Researcher: The target is a PemK-like protein, with this sequence: MVESKKEHKCKREIKIKAYDIVTVDFGDVPIGSEQGGIRPAVVIQNNIGNYYSPTTIVLPLTSQKKSLKQPTHVLLKSEFISALTEDSIVLGEAVRQVDKSRILDYRGKITDKKYKQQIYNAYICNIEGVSE

The starting minibinder is: GKKMTEEEMLEELKKLAKEYMEEMKKGNFKKARKLMEAMNDIFNDLIENSKNSEEYFEEFRAEFPDFPFFQ

Predicted starting complex, target first:
């Protein structure tokens, strides 16, 4: 018998923060090259947004081999990140806004500033700049 | 000083939010971005170090209903 009142671990209090690694359900039917299914993702929304918004912004991770020559791909070594069971690549080009209800579990966080900077740049390089 | 009380941090957060909203209305987006960065620093400090952060953040939300991210 399952207690329906507690289906979510820390239901109303899954507190997500920037650079957390979470398990996200991206949905069953990706179109084309979109990322789908249940997979880890890194949160890149700032913590004001993470506190107040029902949504957050994530980059999915994949364990599939992807070119590391592509500047939007960031290799995360599992030996340095306990949230990962295997080396994973952050897909900076695959940004997704998700409702927090898609977040199934907290896996850990990235604490290394160099990884955070690499992830930030891997996302930002997709954005067309505008000169002032 | 360097060490603000939690009450001083909340007041600084509110001051920065007011300035942020004004600069956004003026189209001064570079300055607004710097103001948001400063707000993120205070917000992160309160999240990590304050037992009263939820009360502060509800007070903040009430004072700035048009601030981004509220839904």
């Amino acid at each position: 018998m399952v207690e329906s009142k507690k289906e979510h671990k820390c239901k109303r209090e899954i507190k997500i923060k920037a650079y957390d690694i979470v398990t996200v359900d991206f949905g069953d039917v990706p179109i084309g090259s979109e990322q789908g299914g249940i997979r880890p993702a890194v949160v890149i929304q700032n913590n004001i947004g993470n506190y107040y918004s029902p949504t957050t912004i994530v980059l999915p991770l994949t364990s599939q081999k992807k070119s590391l020559k592509q500047p939007t791909h960031v290799l995360l070594k599992s030996e340095f990140i306990s949230a990962l069971t295997e080396d994973s690549i952050v897909l900076g080009e695959a940004v997704r806004q998700v409702d927090k209800s898609r977040i199934l579990d907290y896996r850990g966080k990235i604490t290394d500033k160099k990884y955070k900077q690499q992830i930030y740049n891997a996302y930002i390089c997709n954005i067309e700049g505008v000169s002032e | 000083g360097k060490k603000m009380t939690e009450e001083e941090m909340l007041e600084e957060l509110k001051k920065l939010a007011k300035e942020y909203m004004e600069e956004m209305k003026k189209g001064n987006f570079k300055k607004a971005r710097k103001l948001m960065e400063a707000m993120n620093d205070i917000f992160n400090d309160l999240i990590e170090n304050s037992k009263n952060s939820e009360e502060y953040f509800e007070e903040f939300r009430a004072e700035f209903p048009d601030f981004p991210f509220f839904q």

All structures and binding outcomes here come from computed predictions, not measurements.

If Phe57Met goes into the binder, is the complex predicted to be more or less stable?

Modeller: About equally stable. In the binder's third helix, methionine lies against target Tyr51 and Tyr52 as phenylalanine does, and keeps the backbone hydrogen bond to Tyr52. A long, flexible hydrophobic side chain seems able to stand in for the ring. The starting design remains the running best.

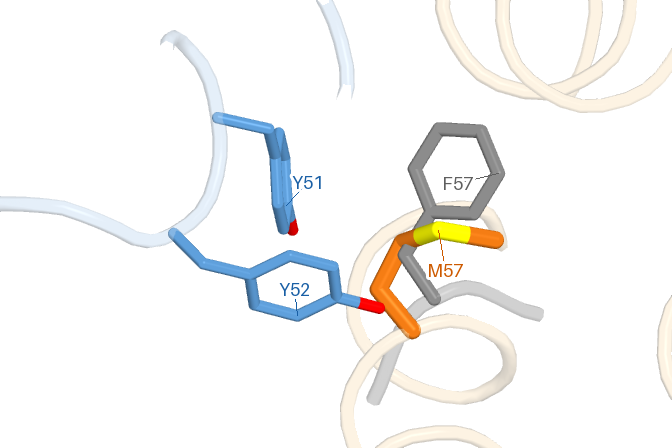
Phe57Met is shown with the old side chain in gray, the new one in orange, and target Tyr51 and Tyr52 in blue. Throughout, dashed lines are the polar contacts of just the one model drawn; the text counts only contacts that most of the models share.

Researcher: How is a variant with Phe69Tyr and Phe70Val expected to bind compared with the running best?

Modeller: More tightly, by the prediction. Both sit in the binder's terminal loop. Tyr69 keeps the packing against target Ile48 and Gly49, and trades a backbone hydrogen bond with Ser53 for a hydrogen bond to Asn46. Val70 still meets target Tyr52. Elsewhere, binder Glu54 gains a salt bridge to target Lys15, and binder Glu58 a hydrogen bond to target Tyr51. Neither substitution can be credited alone, and both carry forward.

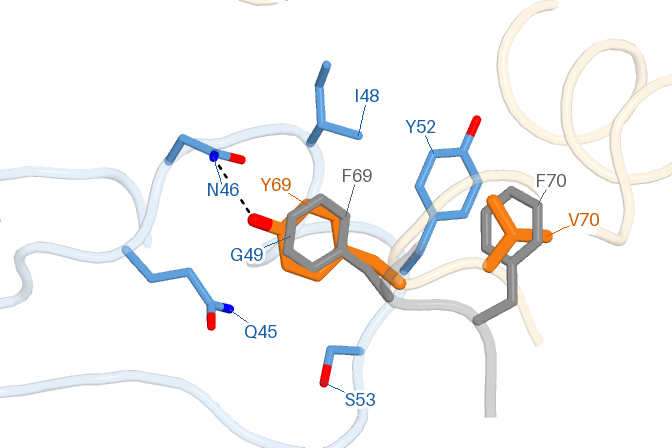
Phe69Tyr and Phe70Val are shown with target residues including Asn46, Ile48, Gly49, Tyr52 and Ser53.

Researcher: Is the binder worse after Phe57Val than the running best is?

Modeller: Yes, it is predicted to bind worse. Valine touches target Tyr51 and Tyr52 and retains the backbone hydrogen bond, but neighbouring binder Glu58 loses its bond to Tyr51, and binder Asn40 comes off target Ile48. A short, branched side chain may support this stretch of helix less well than phenylalanine or methionine. Phe57 stays.

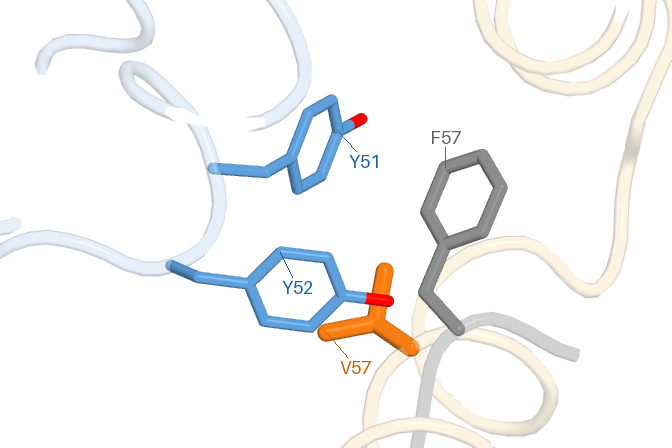
Phe57Val is shown beside target Tyr51 and Tyr52.

Researcher: Should a variant with Asn44Leu and Glu48Tyr keep, gain or lose binding?

Modeller: It is expected to lose a great deal. In the running best's second helix, Asn44 hydrogen-bonds to target Asn47 and Glu48 forms a salt bridge with target Lys17. Leucine's side chain cannot hydrogen-bond and tyrosine lacks the negative charge, so either could be responsible. The variant cannot be placed reliably on the target, leaving its contacts unknown, and both substitutions are dropped.

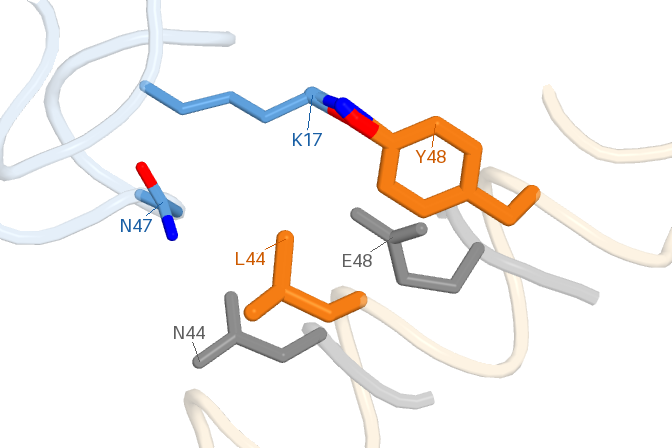
Asn44Leu and Glu48Tyr are shown with target Lys17 and Asn47.

Researcher: With Phe57Tyr and Tyr69Ser in the binder, would the complex be more or less stable?

Modeller: Much less stable in the prediction, with no trustworthy arrangement of the two chains. Serine removes the ring that covers target Ile48 and Gly49 and reaches toward Asn46, while tyrosine adds a hydroxyl where binder Phe57 meets target Tyr51. Lost packing or a poorly accommodated hydroxyl could explain it, but this pair cannot separate them. Neither is kept.

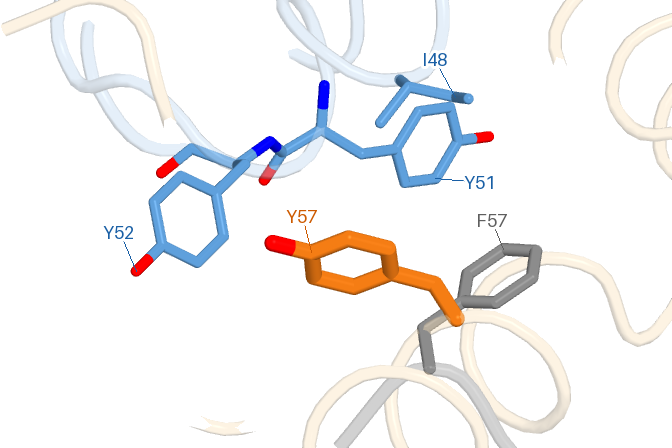
Phe57Tyr is shown with target Ile48, Tyr51 and Tyr52.

Researcher: Describe how the Tyr69Leu variant binds compared with the running best.

Modeller: Its predicted binding is about the same. Leucine gives up the hydrogen bond to target Asn46 and only grazes Ile48, Gly49, Tyr52 and Ser53. That suggests the bond is dispensable, and that a fairly large hydrophobic side chain is enough at this loop position. With no gain, the running best keeps Tyr69.

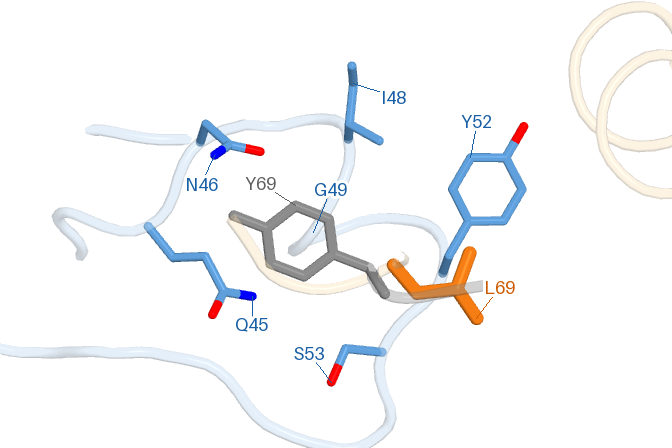
Tyr69Leu is shown with target residues including Asn46, Ile48, Gly49, Tyr52 and Ser53.

Researcher: Do Glu54Ile and Arg61Trp together make a worse binder than the running best?

Modeller: Yes, predicted binding is far worse. In the running best's third helix, Glu54 pairs with target Lys15 and Arg61 rests against target Tyr52. Isoleucine cannot make that charge pair, and a rigid tryptophan may not fit where flexible arginine does. These are only possibilities, since the variant's position on the target is uncertain and the substitutions come together. Both are set aside.

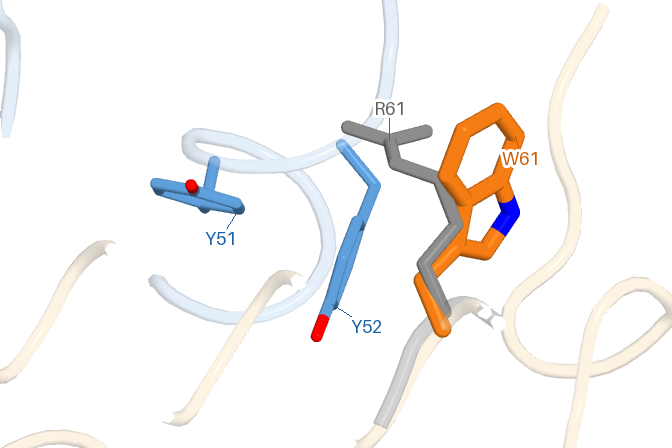
Arg61Trp is shown near target Tyr51 and Tyr52, with the variant laid onto the earlier design's pose.

Researcher: Is the Leu13Phe variant expected to keep, gain or lose binding?

Modeller: It is expected to gain binding. Leu13, in the binder's first helix, makes no consistent contact with the target, whereas phenylalanine reaches target Ile48. The larger ring probably helps bury this hydrophobic side chain, which the binder's second helix and terminal loop already touch. Leu13Phe joins the running best.

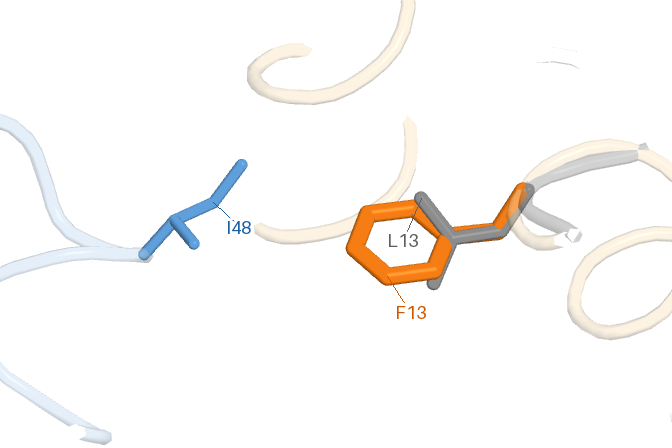
Leu13Phe is shown beside target Ile48.

Researcher: If Phe43Lys goes in, does the complex become more or less stable?

Modeller: Far less stable, as modelled. Phe43, in the binder's second helix, nestles against target Asn47, Ile48 and Tyr51. The lysine variant has no dependable docking position, so its contacts cannot be read. The likely trouble is replacing a broad, nonpolar ring with a charge that is costly to take out of water. Phe43 stays.

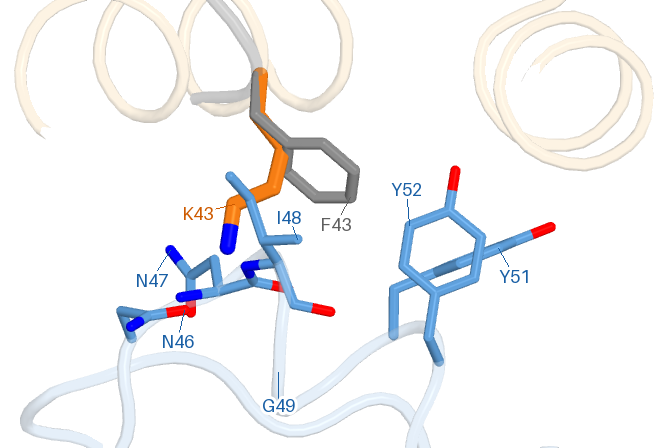
Phe43Lys is laid onto the earlier design's pose, with target residues including Asn47, Ile48, Tyr51 and Tyr52.

Researcher: How does binding by the Glu58Asp variant compare with the running best?

Modeller: It is predicted to be weaker. Glu58, in the binder's third helix, hydrogen-bonds to target Tyr51, while aspartate only brushes it. The charge is the same but the side chain is one carbon shorter, so reach appears to matter. A new salt bridge from binder Lys30 to target Glu132 and packing of binder Ile47 against Tyr51 do not compensate. Glu58 is retained.

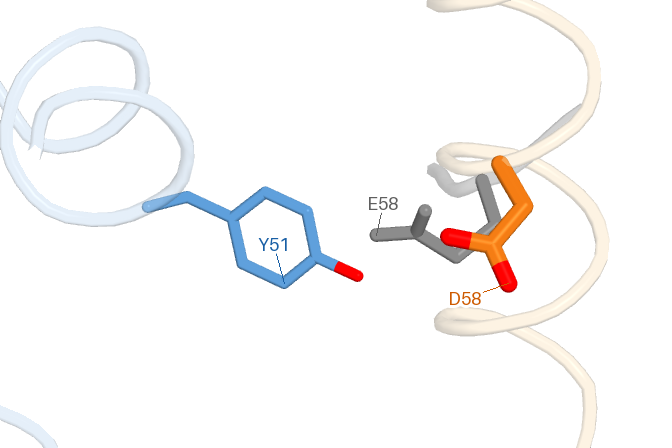
Glu58Asp is shown beside target Tyr51.

Researcher: Is the binder any worse after Glu58Leu?

Modeller: Yes, its computed binding is much worse. Leucine has no polar group to offer target Tyr51 and makes no lasting target contact. Binder Arg61 also loses its packing against target Tyr52. Although binder Met39 and Ile47 pick up contacts, these apparently cannot replace what is lost. The running best is unchanged.

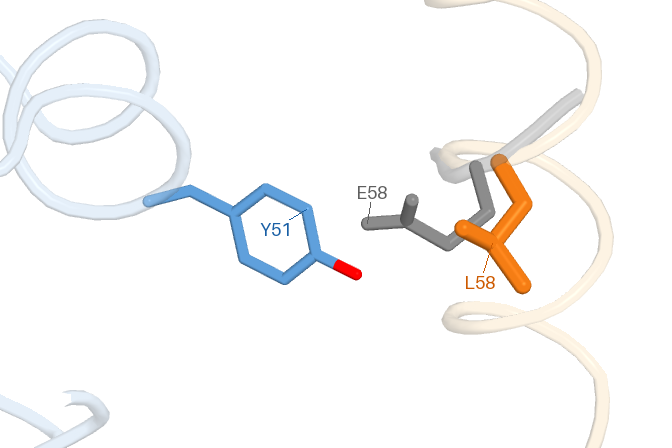
Glu58Leu is shown with target Tyr51.

Researcher: Would you expect Phe60Glu to keep, gain or lose binding?

Modeller: A large loss is predicted. Phe60, in the binder's third helix, lies against target Tyr52, but glutamate finds no regular partner on the target. The binder shifts, losing the hydrogen bonds from its Phe57 backbone and Glu58, while its Phe67 moves against target Ile48 and Tyr52. The ring at position 60 seems to help seat the whole helix against the tyrosines, and it stays.

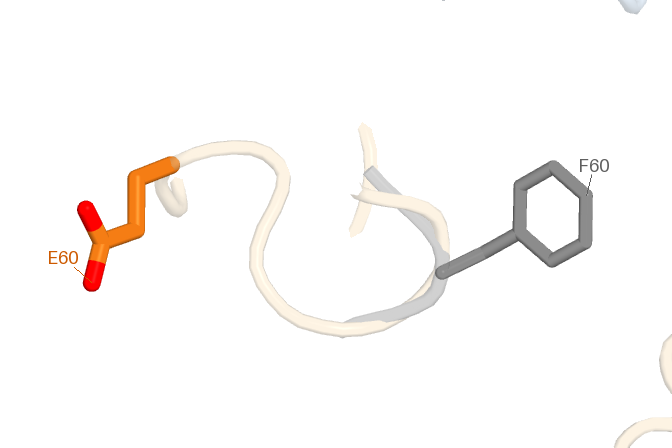
Phe60Glu is shown with the old binder laid onto the new pose and no target residue close enough to draw.

Researcher: Would Glu54Phe make the complex more or less stable?

Modeller: Less stable, according to the prediction. In the current running best, Glu54 only skims target Lys15 and Tyr51, and phenylalanine keeps just the faint touch on Tyr51. Such light contacts explain little. Still, Glu54 forms a salt bridge with Lys15 in an earlier design, so losing its negative charge is a plausible cause. Glu54 is kept.

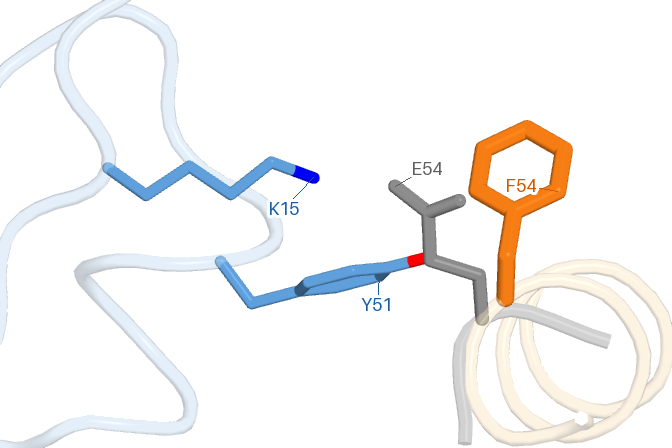
Glu54Phe is shown with target Lys15 and Tyr51.

Researcher: Describe the binding of the Glu58Met variant relative to the running best.

Modeller: It is modelled as far weaker. Methionine loses the hydrogen bond to target Tyr51 and settles on nothing else in the target, though binder Met39 gains contact with target Ile48. Taken with aspartate and leucine, this suggests that position 58 needs both length and a good hydrogen-bond acceptor. Glutamate supplies both and remains.

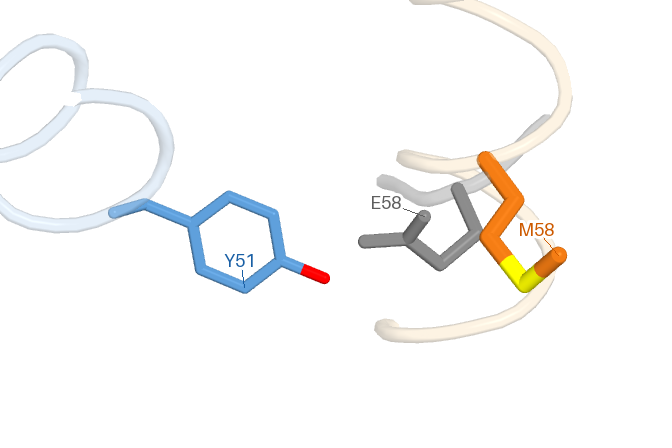
Glu58Met is shown near target Tyr51.

Researcher: Does Phe57Gly leave the binder worse than the running best?

Modeller: Yes, far worse in predicted binding. The backbone hydrogen bond to target Tyr52 survives, but the packing against target Tyr51 disappears, as does binder Glu58's bond to it. Glycine also tends to loosen helices. With methionine tolerated, valine worse and glycine much worse, this position appears to need a sizeable hydrophobic side chain that suits a helix. Phe57 stays.

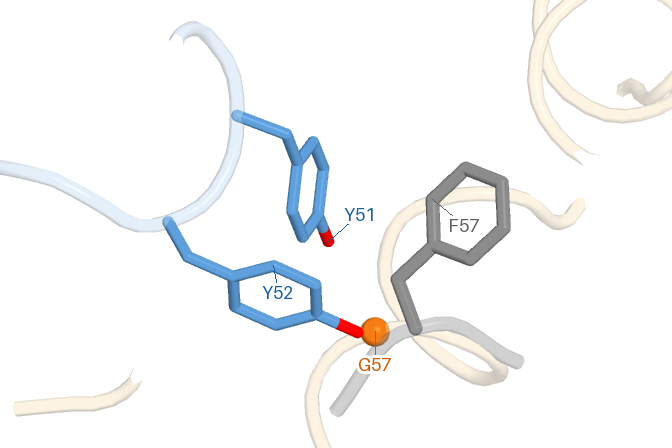
Phe57Gly is shown with target Tyr51 and Tyr52.

Researcher: Is Asn40Leu likely to keep, gain or lose binding?

Modeller: The prediction is a gain. In the binder's second helix, leucine meets the same target residues as asparagine, Asn46 and Ile48, so the contact partners alone do not explain it. A nonpolar side chain is probably a better neighbour for Ile48, and leucine also favors a helix more than asparagine does. Asn40Leu carries forward.

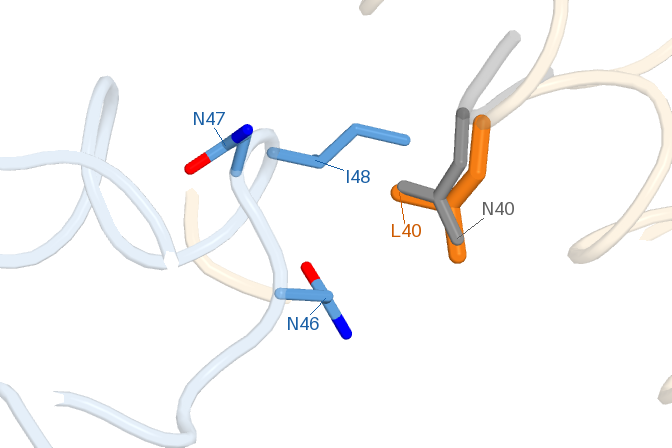
Asn40Leu is shown with target Asn46, Asn47 and Ile48.

Researcher: With Phe67Met in the binder, is the complex more or less stable?

Modeller: About equally stable, as computed. Phe67, in the binder's terminal loop, has only a glancing contact with target Ile48, and methionine has no persistent one. The ring seems to contribute little to the interface in this arrangement. The running best keeps Phe67.

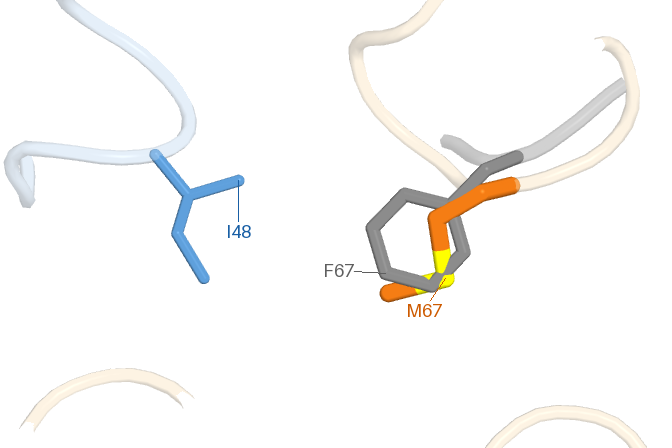
Phe67Met is shown near target Ile48.

Researcher: How does the Tyr69Phe variant bind compared with the running best?

Modeller: About the same, by the prediction, so Tyr69 stays. Removing the hydroxyl removes the hydrogen bond to target Asn46, but the ring still covers Ile48 and Gly49. As with leucine, the bond appears optional. This hints that Phe70Val contributes to the earlier paired gain, although the binder now differs elsewhere too.

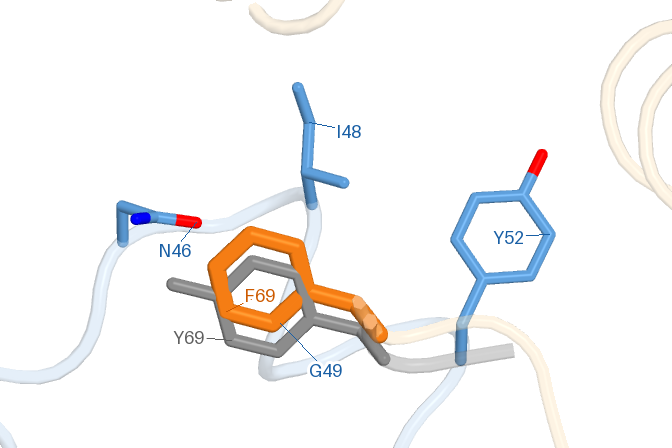
Tyr69Phe is shown with target Asn46, Ile48, Gly49 and Tyr52.

Researcher: Which design is the best overall?

Modeller: The one carrying Leu13Phe, Asn40Leu, Phe69Tyr and Phe70Val. It is predicted to bind far better than the starting design, and its interface is modelled with confidence.

Its sequence is: GKKMTEEEMLEEFKKLAKEYMEEMKKGNFKKARKLMEAMLDIFNDLIENSKNSEEYFEEFRAEFPDFPYVQ

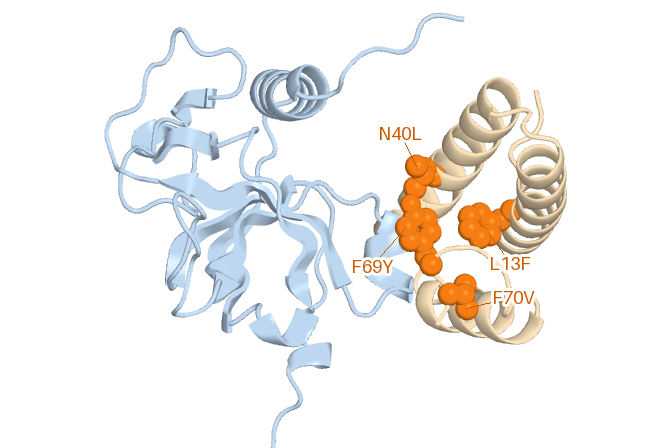
The whole final complex is shown with the target in pale blue, the binder in pale orange, and side chains that differ from the start as orange spheres.

Researcher: What does this target want from a binder?

Modeller: The predictions favor hydrophobic cover over target Ile48, Tyr51 and Tyr52. Around Ile48, that means an aromatic ring at binder position 13 and leucine at 40, each an improvement on its own. Against the tyrosines, they favor phenylalanine at binder positions 43 and 60, and phenylalanine or methionine at 57. The binder's loop is more forgiving: tyrosine, phenylalanine and leucine all serve at 69, methionine is tolerated at 67, and valine is accommodated at 70.

Around that patch, they favor matched polar partners. The clearest is binder Glu58, which reaches target Tyr51, followed by binder Glu54 near target Lys15. Binder Asn44, Glu48 and Arg61 also seem worth keeping, though the evidence for them comes only from paired substitutions.

The predictions argue against putting a charge in place of the rings at 43 or 60, shrinking 57, shortening 58, or exchanging the glutamates at 54 and 58 for hydrophobic residues. Added nonpolar surface is favored beside target Ile48, provided the polar contacts with target Tyr51 and Lys15 are preserved.